A helical minibinder against a LuxR family regulator

The starting design is a 73-residue minibinder that lays two helices against a LuxR family transcriptional regulator from Bacillota. Its first helix makes most of the contacts, and its second rests alongside. Every structure and binding outcome described here comes from computer prediction, with nothing measured in the lab.

Target sequence: MNQERKKQLLEEYKTMPTYYGIIQIKNEKNGKIFIEAVPNIKNRWHFYKLNLDNNFYRNSLLQADWFTYKEESFSYEVLWKKKTDDVDNMKEELKKRKKEWLLKLEPYGEKGYNKPMRE

Starting binder: EDEDDEELEEEFQEILNEALEIIIIFVKEENGGGSEEEIQEEVNRRFRVRRRWFQEFYEEVRRRRRRRRRRRR

Here is the predicted structure of the unmutated complex.
Amino acid sequence: MNQERKKQLLEEYKTMPTYYGIIQIKNEKNGKIFIEAVPNIKNRWHFYKLNLDNNFYRNSLLQADWFTYKEESFSYEVLWKKKTDDVDNMKEELKKRKKEWLLKLEPYGEKGYNKPMRE
Amino acid sequence: EDEDDEELEEEFQEILNEALEIIIIFVKEENGGGSEEEIQEEVNRRFRVRRRWFQEFYEEVRRRRRRRRRRRR
Repeated sequence: MNQERKKQLLEEYKTMPTYYGIIQIKNEKNGKIFIEAVPNIKNRWHFYKLNLDNNFYRNSLLQADWFTYKEESFSYEVLWKKKTDDVDNMKEELKKRKKEWLLKLEPYGEKGYNKPMRE
Repeated sequence: EDEDDEELEEEFQEILNEALEIIIIFVKEENGGGSEEEIQEEVNRRFRVRRRWFQEFYEEVRRRRRRRRRRRR
């Protein structure tokens, strides 16, 4: 692929509308969920599957169950999304939205893979 | 400090996610006649190479930042 075509594709990618949001990965065999806020939801399931298949999250409970139960046991859902336009500080927005969903779903211990945050 | 490492890790994850999205675009453009399986295999191969490169760079940056913070007073 020539350099002009690469430049065109990159420009199209940079100008595409994007959505930020809250994703859920669920183990359908035991009901445990994993919640994360991400600044771009496009291809996020593919991203997680690649990293989990390659053991890139090896200190996490999700990684351990990924290998134990296999990919077929897990499902992915975008719980909430919004266009990224008019967001002044995406990092702060994501922290805020993640806290809201964590309070609602409490994905800890037997209910999920998230670590409780203290202080 | 844990907050600095967490921010660096978050930035690293987003750099990798962007790389994956670009790899998908390029592979589909170069290999549009291939099967979905062939496209996915090539995407995965390129991503693993890219992640290994970024991991080495990331660890070097993280190590240098930790050494600077551990300078004696």

On the first helix, binder I22, I25 and F26 cover a patch formed by the target's L9, L10 and Y13. Binder L16 and L20, with F47 from the second helix, gather around a second patch at the target's F47 and L50 (both chains happen to have a phenylalanine at 47). Between the patches, binder E21 hydrogen-bonds to target Y13 and N40, while binder E14 and E29 form salt bridges with target R44 and R5. Each variant is compared with the reference, the best design so far, which at first is the starting design.

The first replacement, F47→K on the binder's second helix, is predicted to diminish binding greatly. The original ring rests against the target's F47 and L50, and with lysine the model cannot place the binder with any confidence. A likely reason is that a flexible, charged side chain is a poor substitute for an aromatic ring on so oily a surface. The starting design remains the reference.

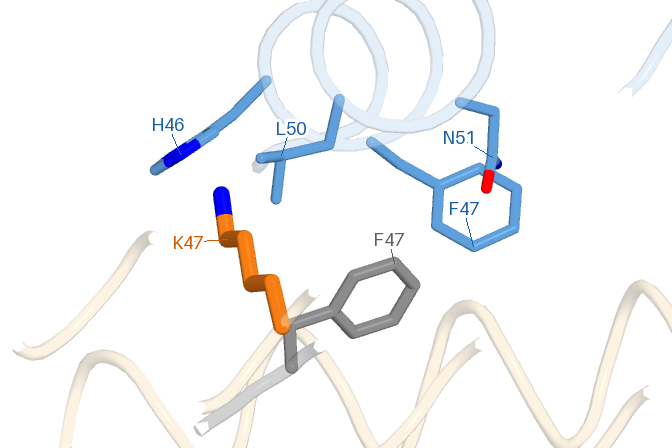
Binder F47→K, laid onto the earlier pose near target H46, F47, L50 and N51, with the old side chain in gray, the new one in orange and target residues in blue. Only one of the repeated predictions is pictured each time, with dashes for its possible hydrogen bonds; the discussion ignores those that don't recur across predictions.

With E21→K, in the first helix, the binder is far less likely to bind, by the model. The glutamate lies against target Y13 and hydrogen-bonds to it and to N40, whereas the lysine variant has no reliable docked arrangement. Lysine cannot accept hydrogen bonds, and it brings a positive charge near the target's K42, either of which could be the trouble. It is set aside.

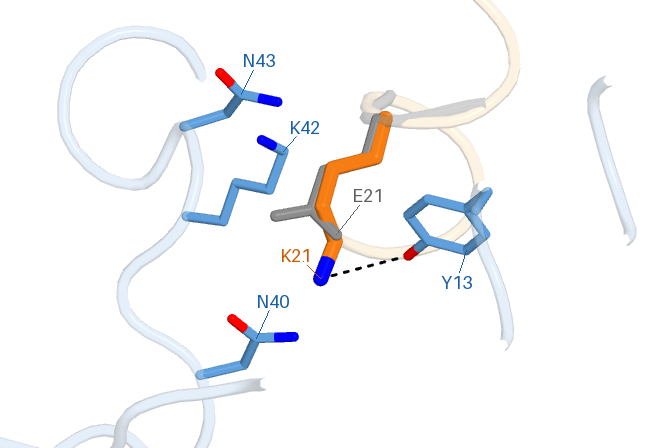
Binder E21→K, shown with target Y13, N40, K42 and N43.

At the same position, E21→N gives a better predicted binder. Asparagine keeps the hydrogen bond to target Y13, trades the one to N40 for one to N43, and also touches K42. Nearby, binder E18 gains a hydrogen bond to Y13. A short, neutral amide can both donate and accept hydrogen bonds, which seems to suit this polar spot better than the longer acid does. This variant becomes the reference.

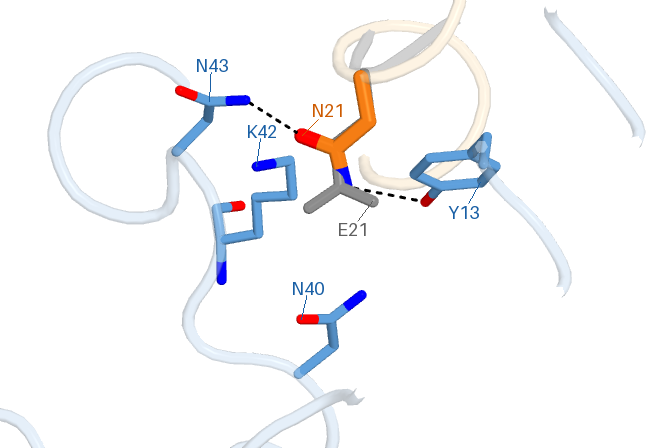
Binder E21→N among target Y13, N40, K42 and N43.

Q13→F, earlier in the first helix, makes a poorer predicted binder. The glutamine touches target F47 and hydrogen-bonds to Y57. Phenylalanine contacts both rings but has no polar group to make that bond, and the aromatic contact apparently does not make up for it. The reference keeps Q13.

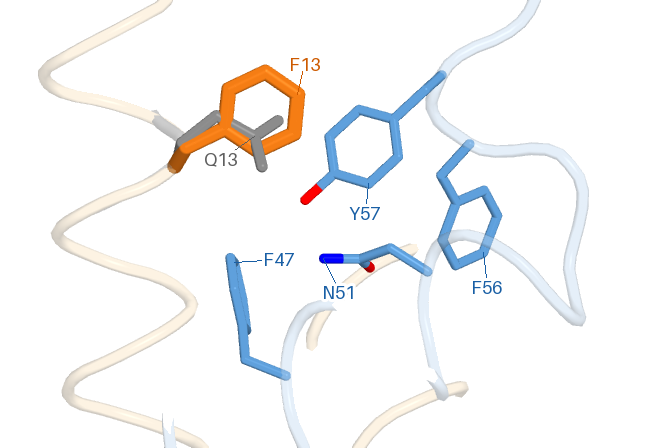
Binder Q13→F beside target F47, N51, F56 and Y57.

A turn of helix away, E9→F leaves predicted binding about the same. The glutamate has no lasting contact with the target, while the new ring reaches target F56 and Y57. Binder Q13 also settles against Y57 and L16 against F56, and binder R51 hydrogen-bonds to the backbone of target L50. These additions bring no clear benefit, a reminder that a larger interface need not be a better one. The replacement is not kept.

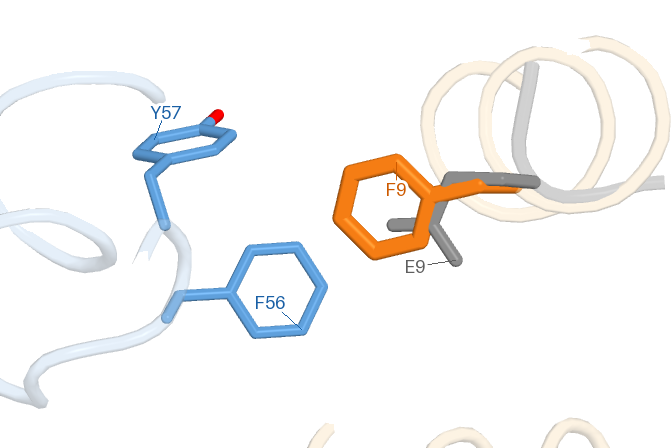
Binder E9→F with target F56 and Y57.

E7→A, near the start of the binder, has no clear effect on predicted binding. The glutamate only grazes target K91, and alanine makes no consistent contact, so there seems to be little to lose. A hydrogen bond appears elsewhere, between binder Q40 and target H46, without shifting the outcome. The reference stays as it is.

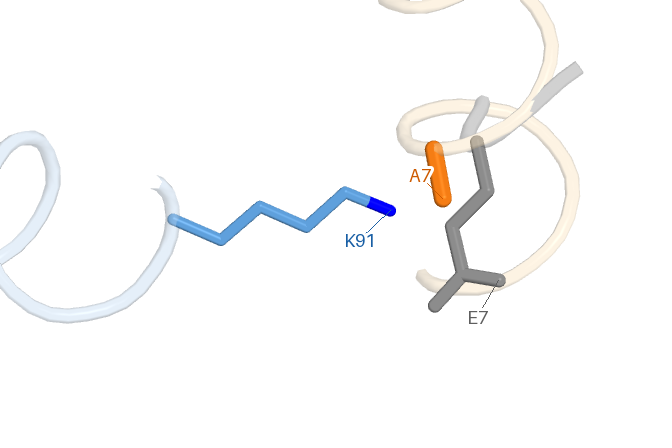
Binder E7→A and target K91.

The E18→A variant is about as likely to bind as the reference, by the model. Binder E18, in the middle of the first helix, lies against target Y13 and hydrogen-bonds to Y13 and N40. Alanine gives up those bonds and only brushes Y13, while binder N21 gains contact with target N43. The glutamate's bonds look dispensable, perhaps because water would satisfy these polar groups nearly as well. With nothing gained, E18 stays.

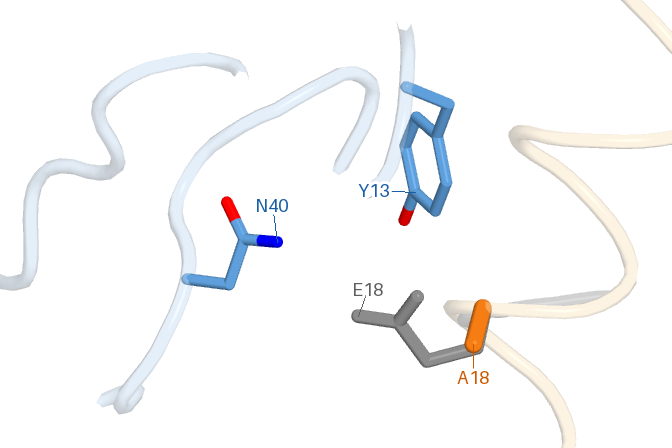
Binder E18→A next to target Y13 and N40.

Next door, N17→D is predicted to diminish binding. Like the asparagine, the aspartate sits against target R44 and F47, and it adds a salt bridge to R44. Binder N21 gains a hydrogen bond to the backbone of target K42, and binder R51 gains one to target N51. However, binder E18 and N21 both lose their hydrogen bonds to target Y13. That disturbance, or the cost of holding a charge beside the target's F47 ring, may outweigh the new salt bridge. The reference retains N17.

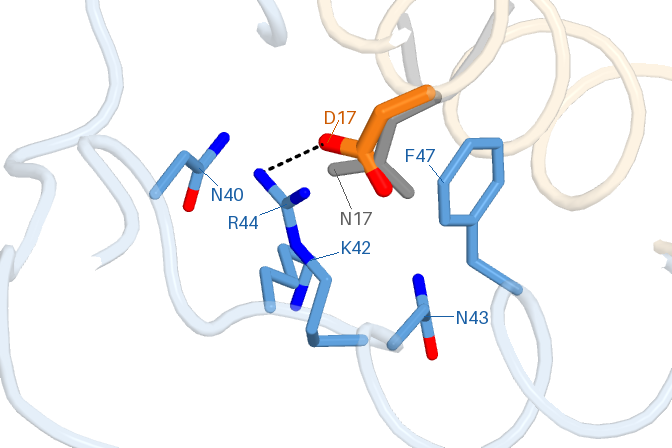
Binder N17→D with target N40, K42, N43, R44 and F47.

Reversing a charge at the binder's tip with E3→K makes no real difference to predicted binding. Neither side chain holds a contact with the target, which fits a position outside the interface. The change is not carried forward.

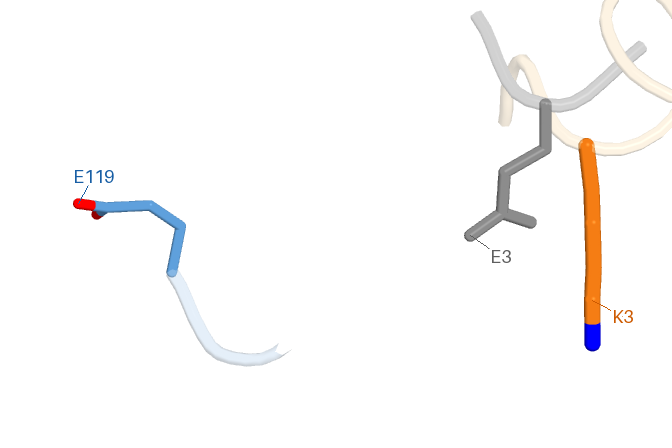
Binder E3→K, drawn with target E119.

N21→Y yields a much poorer predicted binder. Tyrosine touches target Y13, K42 and N43 but loses the asparagine's hydrogen bonds to Y13 and N43. Its neighbours lose contacts too: binder L20 with target H46, I22 with Y13, and I24 with N43. Binder Q40 does gain a hydrogen bond to H46. The large ring probably props the helix away from the target. Taken with glutamate and lysine, this suggests that position 21 favors a compact side chain that can accept a hydrogen bond, and N21 stays.

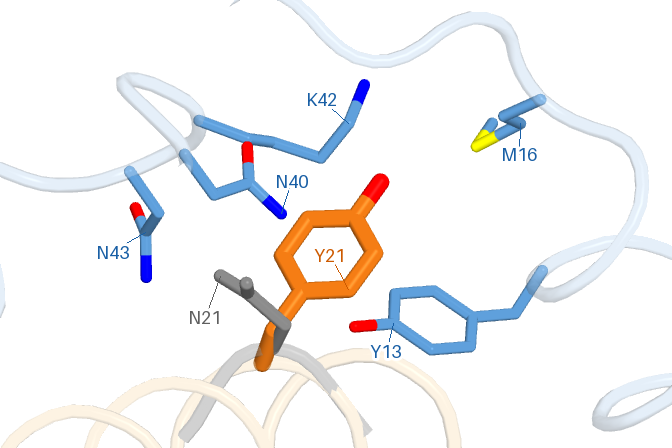
Binder N21→Y among target Y13, M16, N40, K42 and N43.

On the second helix, Q40→R is neutral for predicted binding. Glutamine and arginine both make only glancing contact with target H46, so the added charge appears to find no partner. Binder L20 loses its contact with target L50, at no evident cost. The reference is unchanged.

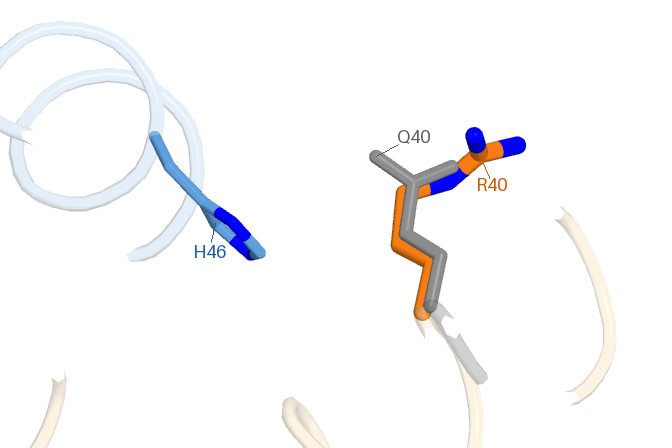
Binder Q40→R near target H46.

Shortening that side chain with Q40→N also leaves the binder about as likely to bind, by the model. Asparagine skims target H46 just as glutamine does. This edge position seems indifferent among the polar residues tried, and Q40 is retained.

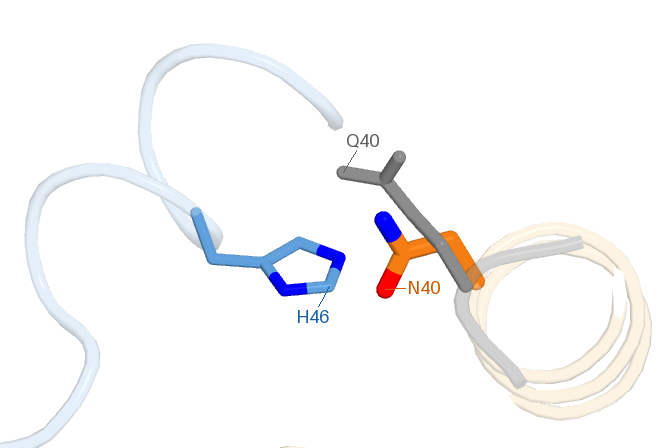
Binder Q40→N near target H46.

Back on the first helix, L20→R is predicted to diminish binding severely. The leucine nestles among target H46, F47 and L50, and with arginine the model finds no convincing way to dock the binder. As with lysine at binder position 47, the likely cause is a long, charged side chain forced into the hydrophobic patch, where it would have to shed water. The reference keeps L20.

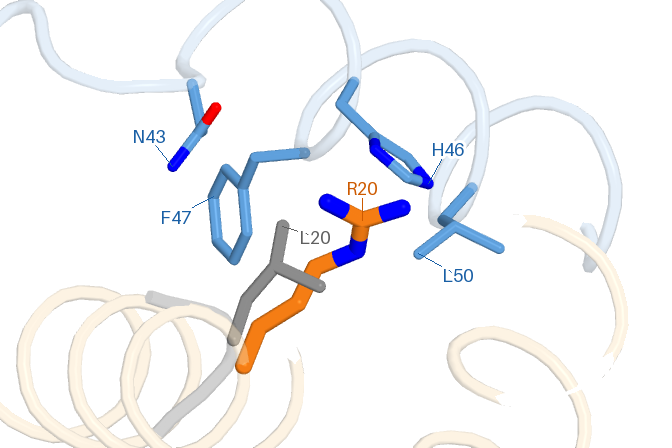
Binder L20→R, laid onto the earlier pose, with target N43, H46, F47 and L50.

E30→L, at the far end of the first helix, produces an equally good predicted binder. Both side chains lean on target M1. Leucine might seem the natural partner for methionine, but this terminal residue may be too exposed or mobile to reward the match. The replacement is left out.

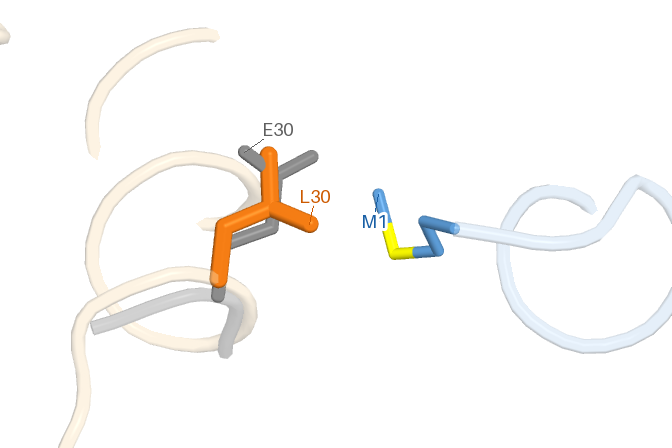
Binder E30→L beside target M1.

With Q55→R, farther along the second helix, the binder is more likely to bind, by the model. Neither glutamine nor arginine keeps a contact with the target, and the differences appear elsewhere. Binder I24 now touches target H46, binder F47 reaches target N51, and binder N44 moves its hydrogen bond from target H46 to N54. Arginine may alter how the second helix sits, but the contacts do not reveal how. This variant, which also carries E21→N, becomes the reference.

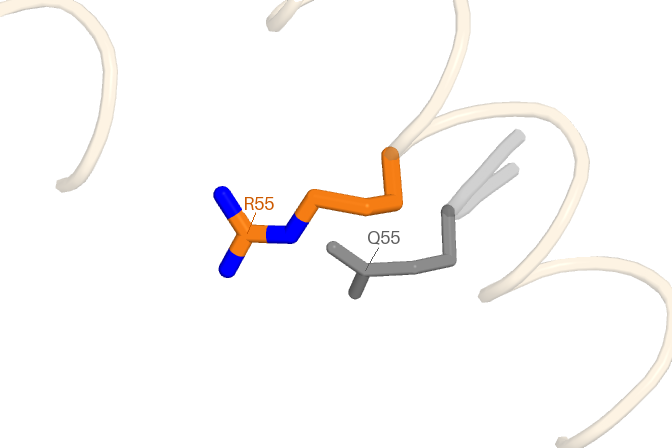
Binder Q55→R, with no target residue close enough to be drawn.

Made on this new reference, Q13→F gives a far poorer predicted binder. Here the glutamine only lightly meets target F47 and Y57, while phenylalanine presses against F56 and Y57. Binder L16 gains contact with F56, and binder R51 hydrogen-bonds to target N51 and N54. Meanwhile binder F47 loses its contact with target F56, and binder N44 its hydrogen bond to N54. Since Q13 has no hydrogen bond to lose this time, a better explanation for both results may be that a bulky ring here unsettles the surrounding fit. The replacement is dropped.

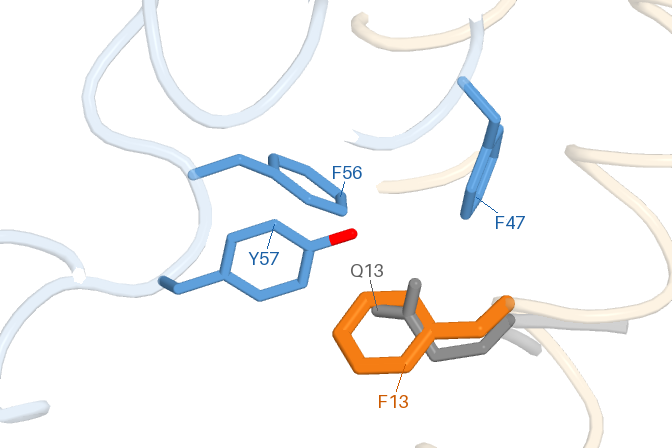
Binder Q13→F with target F47, F56 and Y57.

The best design overall is therefore E21→N/Q55→R. It is a much better predicted binder than the starting design, and the model is confident in its interface.

Final binder: EDEDDEELEEEFQEILNEALNIIIIFVKEENGGGSEEEIQEEVNRRFRVRRRWFREFYEEVRRRRRRRRRRRR

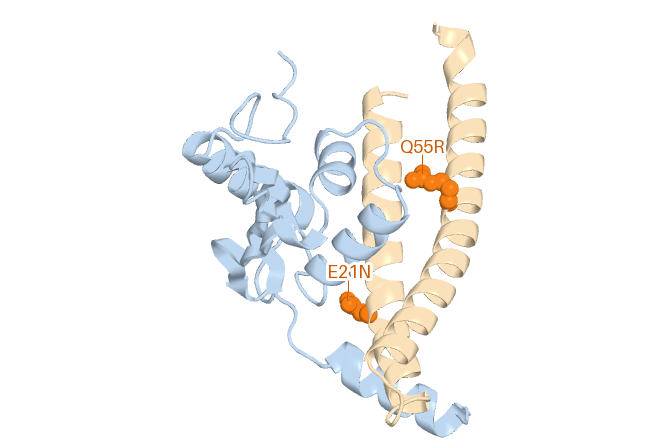
The final complex, with the target in pale blue, the binder in pale orange and the side chains that differ from the start as orange spheres.

For this target, the predictions favor hydrophobic side chains at binder positions 20 and 47, where leucine and phenylalanine cover the target's F47 and L50. Binder I22, I25 and F26 cover the other patch, around target L9, L10 and Y13, and E14 and E29 keep their salt bridges to target R44 and R5, though none of these was varied. Between the patches, small neutral amides do best among the residues tried: N21 bonding to target Y13 and N43, and N17 against target R44 and F47. Arginine is favored over glutamine at binder position 55, apparently through an indirect effect, while positions 3, 7, 9, 18, 30 and 40 tolerate the replacements tested.

The predictions argue against a positive charge at binder positions 20, 21 or 47, the aromatic rings tried at 13 and 21, and aspartate at 17. Above all, they favor preserving the fit at the central hydrophobic patch and the polar contacts beside it over adding contacts at the rim.